# Sequence changes in a nanobody designed against sarcosine oxidase subunit gamma

The target is the gamma subunit of sarcosine oxidase from Alphaproteobacteria. The site is formed mainly by β-strands, whose small polar and hydrophobic side chains are bordered by arginine-bearing loops. The binder is a nanobody of 124 residues. All structures are computed, and the effect of each mutation is inferred from how a prediction model rates the interface, with nothing measured.

Target sequence: MRLASLAARGADIDGFRAAVEREFGAALPLRPGRSAHGTTAFVCSGRHQWLVVGGASGELLPRLASCVGESGYVTDLTGSRTVVRISGTRARDGLMKLLPIDLHEDAFCVGSAASTVAVRMPVQIWQTDEGPTYEITASRSYGLSLWKALLAAFAEYGCETVR

Starting nanobody: QVQLVESGGGLVQAGGSLRLSCAASGRTFILFTMGWFRQAPGKEREFVAAIGQDGGSTYYADSVKGRFTISRDNAKNTVYLQMNSLKPEDTAVYYCAAANQLFPSEDADDYDYWGQGTQVTVSS

A model of the two together, with the target as the first chain:
């Protein structure tokens, strides 16, 4: 999994968006949300800025940089942020014990994304499928604390950890 | 519901240094990107520097790059602007700003909360 930040530079957001969408085949969300195509996903992280999630291939960063040139900023986050995937029929229940947000289906669905706090750790979370599956990201410095908080939240349901 | 209070401004000779501080009230400081903007008399407000939520991302205006350093101390809910090698054209009111977003922005319209400003005057 590769992770990057992408931010628009300058006033022409429509042109910036069109260029990225043409290259990657996915819409750039202008409001909190996630859009994906193939192995690439874009998650709104603020006004005119996104987290970009790519597959294991090494081409995400070069493609982004080449695509936006001087019209945007691209930074590699793969080594500086932790991503945890949570999946299963009880995923929503366990996560709502940890996060102060409503994850019920009518409030949070595939394509939804949010910035919030897990305990005192700033995190971003998004839903990737109807299983449901969620991915949570935090700074790498919180990686162990986030992992422990998730295990504690899911203790009553049981969980299987995979690498 | 966030209040921002700047301090550390004043009068300084050209070539000198100042350190601005911005104290934030409220429990959500760790969720904010923080920025510094400035406005000289008769001019538009302009971007100076910004620092992202985790402190790892920083942006600087070209006119201050290499002379100014932005930093944050999440334990104290405070962001700093260290200003070195000051020039008369740095004279302005400096404003602290906050946005609920992960990464820095140069665009003042992205910032939701603003301080009252602190005057910096650089004499020649």
């Amino acid at each position: 999994m590769r992770l990057a930040s992408l931010a628009a530079r300058g006033a022409d957001i429509d042109g910036f968006r069109a260029a990225v969408e043409r290259e990657f085949g996915a819409a750039l969300p202008l409001r909190p949300g996630r859009s994906a195509h193939g192995t690439t996903a874009f998650v709104c992280s603020g006004r005119h800025q996104w987290l970009v999630v790519g597959g294991a291939s090494g081409e995400l960063l070069p493609r982004l940089a080449s695509c936006v040139g001087e019209s945007g900023y691209v930074t590699d986050l793969t080594g500086s942020r932790t991503v945890v995937r949570i999946s299963g029929t009880r995923a929503r229940d366990g996560l709502m014990k940890l996060l102060p947000i409503d994850l019920h289906e009518d409030a949070f669905c595939v394509g939804s994304a949010a910035s919030t706090v897990a305990v005192r750790m700033p995190v971003q979370i998004w839903q990737t499928d109807e299983g449901p599956t969620y991915e949570i990201t935090a700074s790498r410095s919180y990686g162990l604390s986030l992992w422990k908080a998730l295990l504690a939240a899911f203790a009553e349901y049981g969980c299987e950890t995979v690498r | 519901q966030v209040q921002l209070v700047e301090s550390g401004g004043g009068l300084v000779q050209a070539g000198g240094s100042l350190r601005l501080s911005c104290a934030a009230s409220g429990r959500t400081f760790i969720l904010f990107t923080m920025g510094w903007f400035r406005q000289a008399p008769g001019k538009e407000r302009e971007f100076v520097a910004a620092i992202g939520q985790d402190g790892g991302s920083t942006y600087y205006a070209d006119s201050v790059k290499g002379r100014f350093t932005i930093s944050r101390d999440n334990a104290k809910n405070t962001v700093y602007l260290q200003m070195n090698s000051l020039k008369p054209e740095d004279t302005a009111v400096y404003y602290c700003a906050a946005a609920n977003q992960l990464f820095p922005s140069e665009d003042a319209d992205d910032y939701d909360y603003w301080g009252q400003g602190t005057q910096v005057t650089v004499s020649s």

Residues are numbered sequentially along each chain, without an antibody numbering scheme. At the start, the binder's CDR3 lays L102 and F103 across target S45 and L51, with backbone hydrogen bonds to target S45 and Q49. L31 in CDR1 and Q53 in CDR2 meet target P122. Each trial modifies the best design so far, called the template.

1. I30L alters a CDR1 residue that only grazes target R120 and P122. The mutation is predicted to be beneficial and enters the template. Leucine rests against target V117 and R120, and binder L31 gains contact with target T116, although target Y73 loses its packing with binder Y59 and its hydrogen bond to binder E106. Moving the branch away from the backbone probably improves the fit.

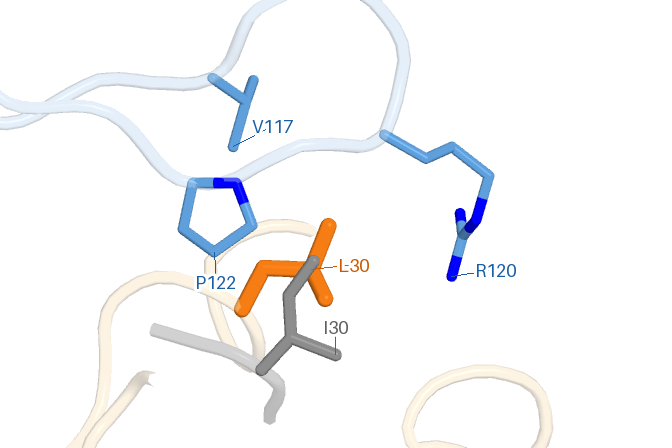
I30L beside target V117, R120 and P122, with the old side chain in gray, the new one in orange and the target's residues in blue. These views use one predicted model apiece and draw its polar contacts as dashes; the discussion ignores those that don't recur across predictions.

2. D54S and F103V are made together. In CDR2, D54 forms a salt bridge with target R81, while F103 covers target S5, S45, Q49, L51 and L77. The pair scores far below the template and is discarded. The model cannot place this binder reliably, so new contacts are unknown. Losing the charge, the large hydrophobic side chain or both could be responsible.

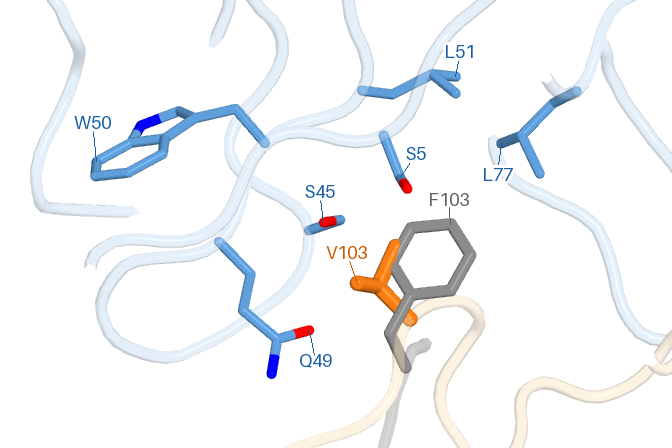
F103V with target S5, S45, Q49, L51 and L77.

3. L30D puts an acid in place of the leucine lying against target V117 and R120. The predicted loss is large, and L30 stays. No dependable binding geometry emerges. Although an arginine is nearby, the position probably needs nonpolar contact with the valine and the arginine's aliphatic stem, which a short carboxylate supplies poorly.

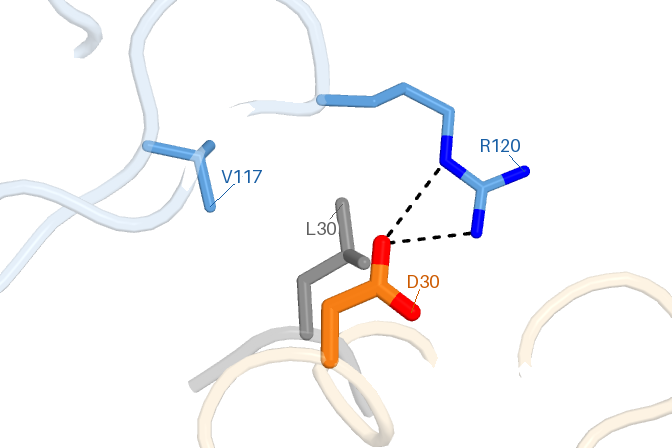
L30D with target V117 and R120.

4. F103M replaces the CDR3 ring that spans target S5, S45, Q49, L51 and L77. Predicted affinity is higher, and M103 is carried forward. Methionine touches target S5, Q49, T75 and L77 and keeps the backbone hydrogen bond to Q49. Elsewhere, binder E106 regains its bond to target Y73, and target R47 trades a salt bridge with binder D110 for a backbone hydrogen bond with binder D109. A flexible chain may let the loop settle more comfortably than a rigid ring does.

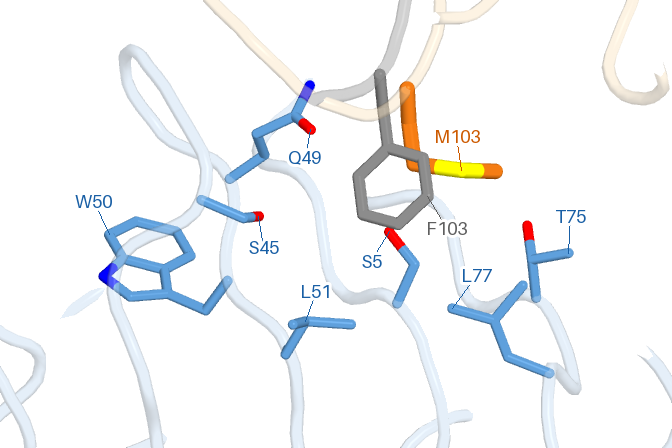
F103M with target S5, S45, Q49, L51, T75 and L77.

5. Y59W and E106P both concern target Y73. Binder Y59, in CDR2, lightly brushes it and target T75, while binder E106, in CDR3, hydrogen-bonds to it. Together they yield a predicted gain, and both join the template. Tryptophan lies against Y73, whereas proline loses the hydrogen bond and makes only marginal contact. The broader ring, a stiffer loop or both may account for the result.

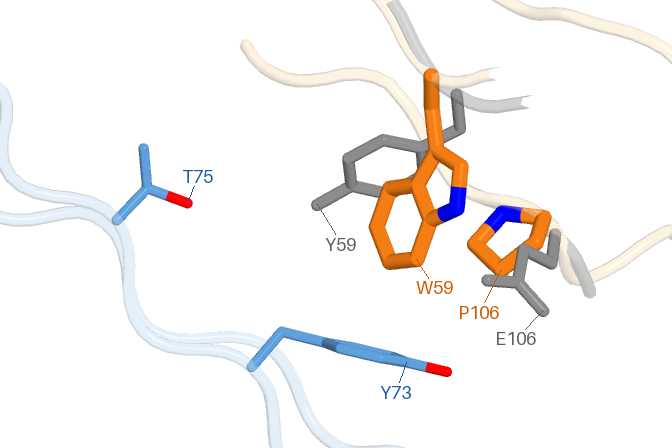
Y59W and E106P with target Y73 and T75.

6. N100Y and D107Q change two CDR3 residues, of which N100 just reaches target G46 and D107 has no consistent partner. The combination is predicted to be neutral and is not retained. Q107 hydrogen-bonds to the backbone of target A8 and G10 and leans on R9, while Y100 skims target S45, G46 and R47. Either the new bonds add little here or the tyrosine offsets them.

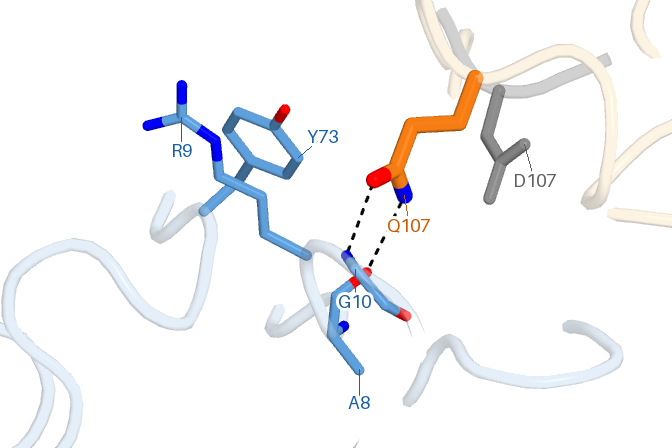
D107Q with target A8, R9, G10 and Y73.

7. D110Y affects a CDR3 aspartate now in only faint contact with target R47 and H48. It is predicted to be strongly deleterious, so D110 remains. The binder adopts a different pose, with tyrosine against target P32 and G46 and hydrogen-bonded to the backbone of R47. The shift suggests that the previous arrangement cannot accommodate a bulky ring here.

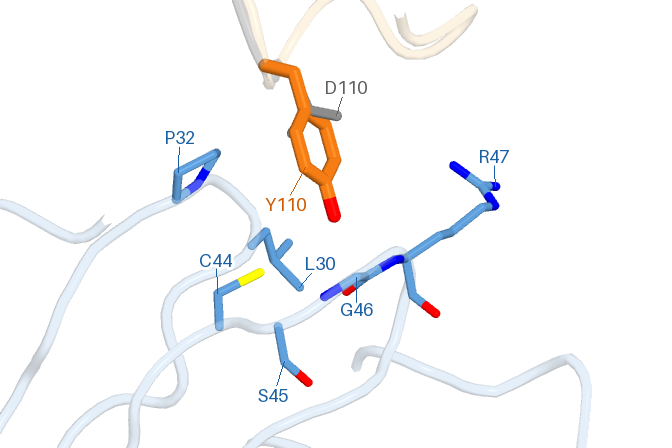
D110Y, with the old binder laid onto the new pose, near target P32, G46 and R47.

8. Q53V replaces a CDR2 glutamine that sits against target P122 and hydrogen-bonds to target Q124. The variant scores about level with the template, which keeps Q53. Valine preserves the P122 contact without the hydrogen bond, suggesting that nonpolar contact is the more useful part of this residue's role.

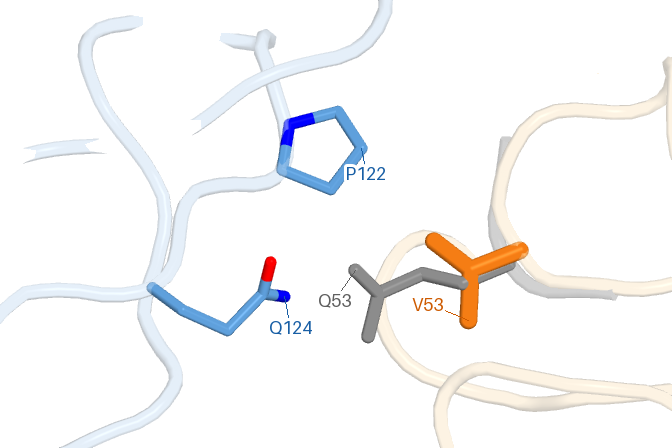
Q53V with target P122 and Q124.

9. M103V shortens the CDR3 side chain that reaches target S5, T75 and L77. Predicted affinity is much lower, and the template is unchanged. Valine retains the backbone hydrogen bond to target Q49 and touches S5 and Q49, but no longer meets T75 or L77. It is probably too short to span this part of the sheet.

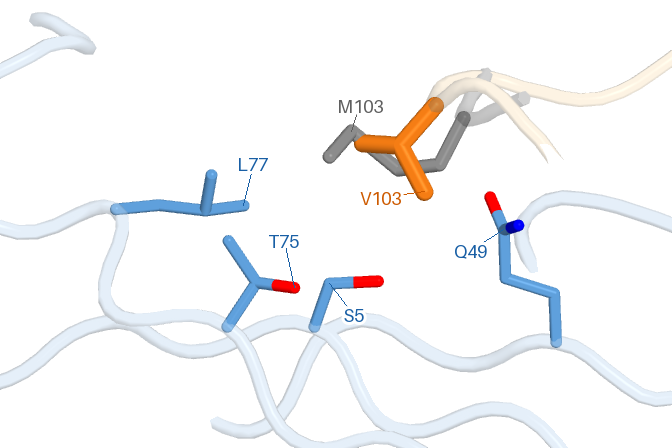
M103V with target S5, Q49, T75 and L77.

10. D109L removes the charge from a CDR3 residue whose backbone hydrogen-bonds to target R47. The mutation is predicted to be harmless, though of no advantage, and is set aside. Leucine loses that bond and scarcely contacts R47, so neither the acid nor the bond appears essential in this template.

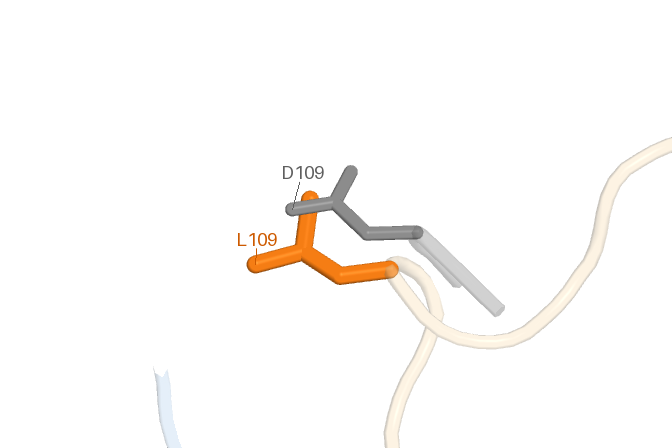
D109L, with no target residue near enough to be drawn.

11. P104A changes the proline next to binder M103, a residue that makes only glancing contact with target Q49. A large predicted loss follows, and proline is kept. Alanine has no steady target contact, and a backbone hydrogen bond between binder N74 and target R120 disappears. Direct contacts explain little of this result. Proline may instead hold CDR3 in the shape that presents L102 and M103 to the target.

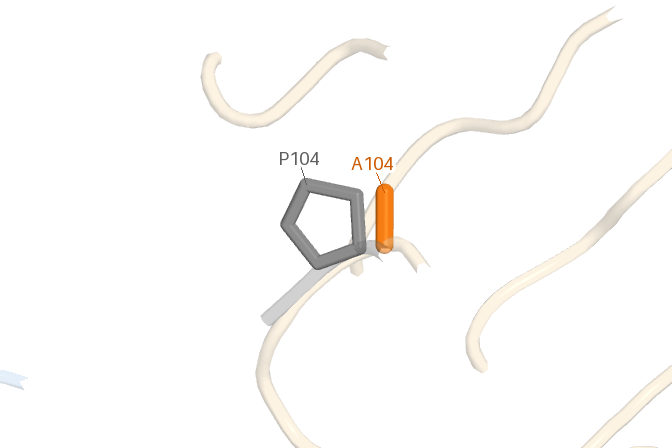
P104A, with no target residue close enough to be shown.

12. M103L substitutes a branched side chain of similar size for the methionine touching target S5, T75 and L77. It scores far below the template and is dropped. Leucine contacts target Q49 and keeps the backbone hydrogen bond to it, but loses those other partners, and binder Q101 comes away from Q49. Hydrophobicity alone seems insufficient, with length and shape also likely to matter.

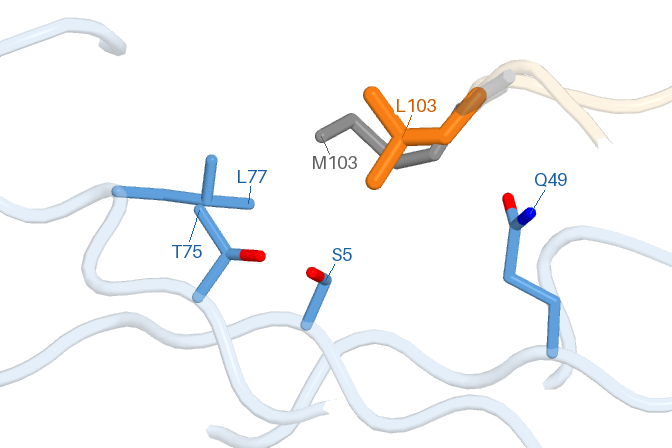
M103L with target S5, Q49, T75 and L77.

13. D54Y exchanges the CDR2 acid that pairs with target R81 and lies against target S139. The mutation is predicted to be very harmful, leaving D54 in place. Tyrosine contacts target P122 and Y142 and hydrogen-bonds to the latter. However, the salt bridge is gone, as are the links from binder N74 to target R120 and from binder Q101 to target Q49. The new contacts apparently cannot compensate for the lost charge pair or the added bulk.

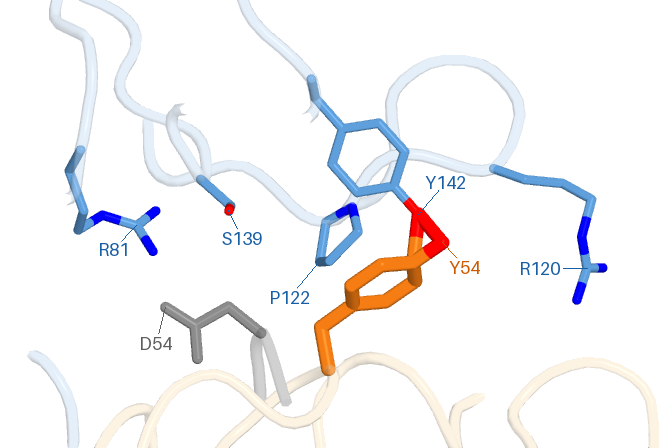
D54Y with target R81, R120, P122, S139 and Y142.

14. Q53G and W59Y reduce two CDR2 side chains, the first engaging target P122 and Q124 and the second target Y73. Predicted affinity is far lower, and neither is adopted. Glycine hardly reaches P122, and tyrosine has no stable contact. CDR3 gains hydrogen bonds to target R47 and Q49, but binder L30 and L31 lose contact with target R120 and V117, respectively. Weaker CDR2 packing may let the binder shift, although the two mutations' effects cannot be separated.

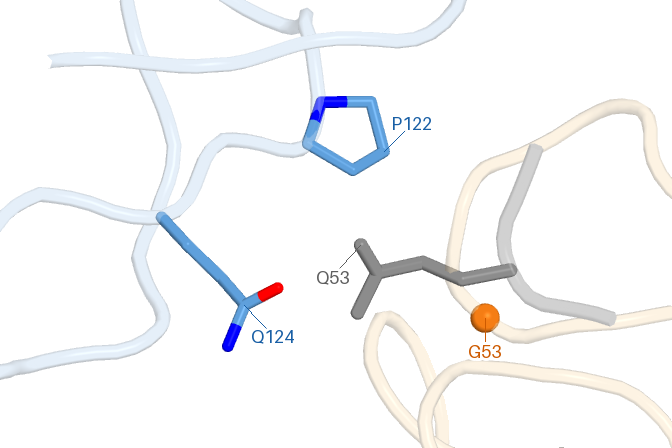
Q53G with target P122 and Q124.

15. D107Q and D109K replace two CDR3 acids: D107 lacks a steady partner, and D109 bonds through its backbone to target R47. The pair is predicted to be helpful and becomes part of the template. Q107 hydrogen-bonds to the backbone of target A8 and G10 and rests on R9 and Y73. K109 keeps the R47 bond while touching target G10 and bonding to its backbone. Because D107Q with N100Y is neutral in trial 6, lysine may help secure this target loop, but neither mutation is tested alone.

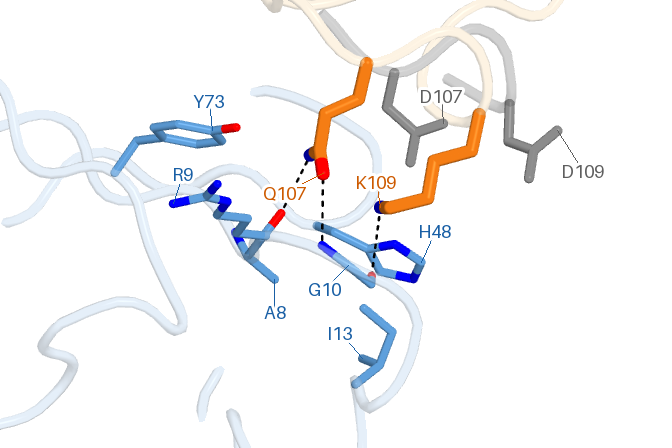
D107Q and D109K with target A8, R9, G10, I13, H48 and Y73.

16. M103F and K109D restore two starting residues. In the template, M103 contacts target Q49 and L77, and K109 engages target G10 and R47. The double reversion is predicted to be strongly deleterious and is rejected. Phenylalanine covers target S5, Q49, L51 and L77, aspartate keeps only the R47 bond, and binder Q107 parts from target Y73. The result agrees with trials 4 and 15, and could reflect the rigid ring, the lost hold on G10 or both.

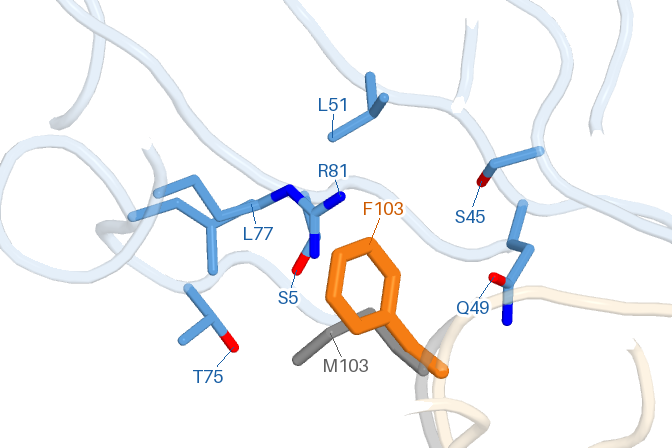
M103F with target S5, S45, Q49, L51, T75, L77 and R81.

The best design overall is the template from trial 15, carrying I30L, Y59W, F103M, E106P, D107Q and D109K. It scores far above the starting nanobody, and its interface is predicted with confidence.

Final nanobody: QVQLVESGGGLVQAGGSLRLSCAASGRTFLLFTMGWFRQAPGKEREFVAAIGQDGGSTWYADSVKGRFTISRDNAKNTVYLQMNSLKPEDTAVYYCAAANQLMPSPQAKDYDYWGQGTQVTVSS

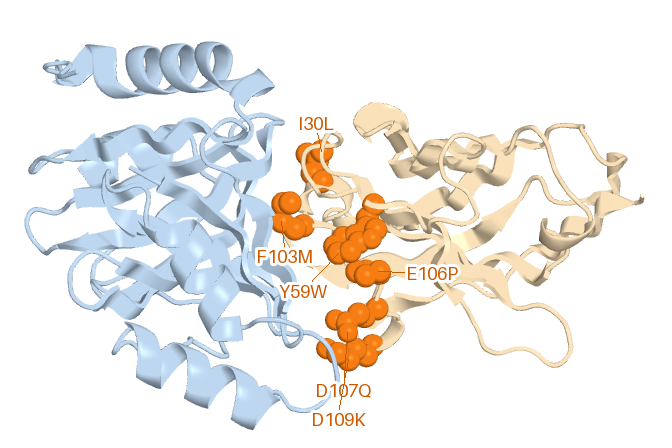
The final complex, with the target in pale blue, the binder in pale orange and side chains that differ from the start as orange spheres.

The predictions favor a binder whose CDR3 lies across the target's strands, with L102 and M103 making backbone hydrogen bonds to target S45 and Q49. Position 103 is best served by a long, flexible, unbranched side chain that reaches target L77, followed by proline at 104. Glutamine at 107 and lysine at 109 are favored as a pair that bonds to the target backbone at A8 and G10. W59 and P106, also favored together, both meet target Y73 in the final model, where binder D112 forms a salt bridge with target R47.

In CDR1 and CDR2, the predictions favor leucines at 30 and 31 against the target patch around V117, a side chain at 53 large enough to rest on target P122, and a small acid at 54 facing target R81. They disfavor an acid at 30, valine or leucine at 103, alanine at 104, and tyrosine at 54 or 110. Lightly contacting positions are therefore not always free to change, and new contacts bring no predicted benefit here when they come at the cost of the pose or the R81 salt bridge.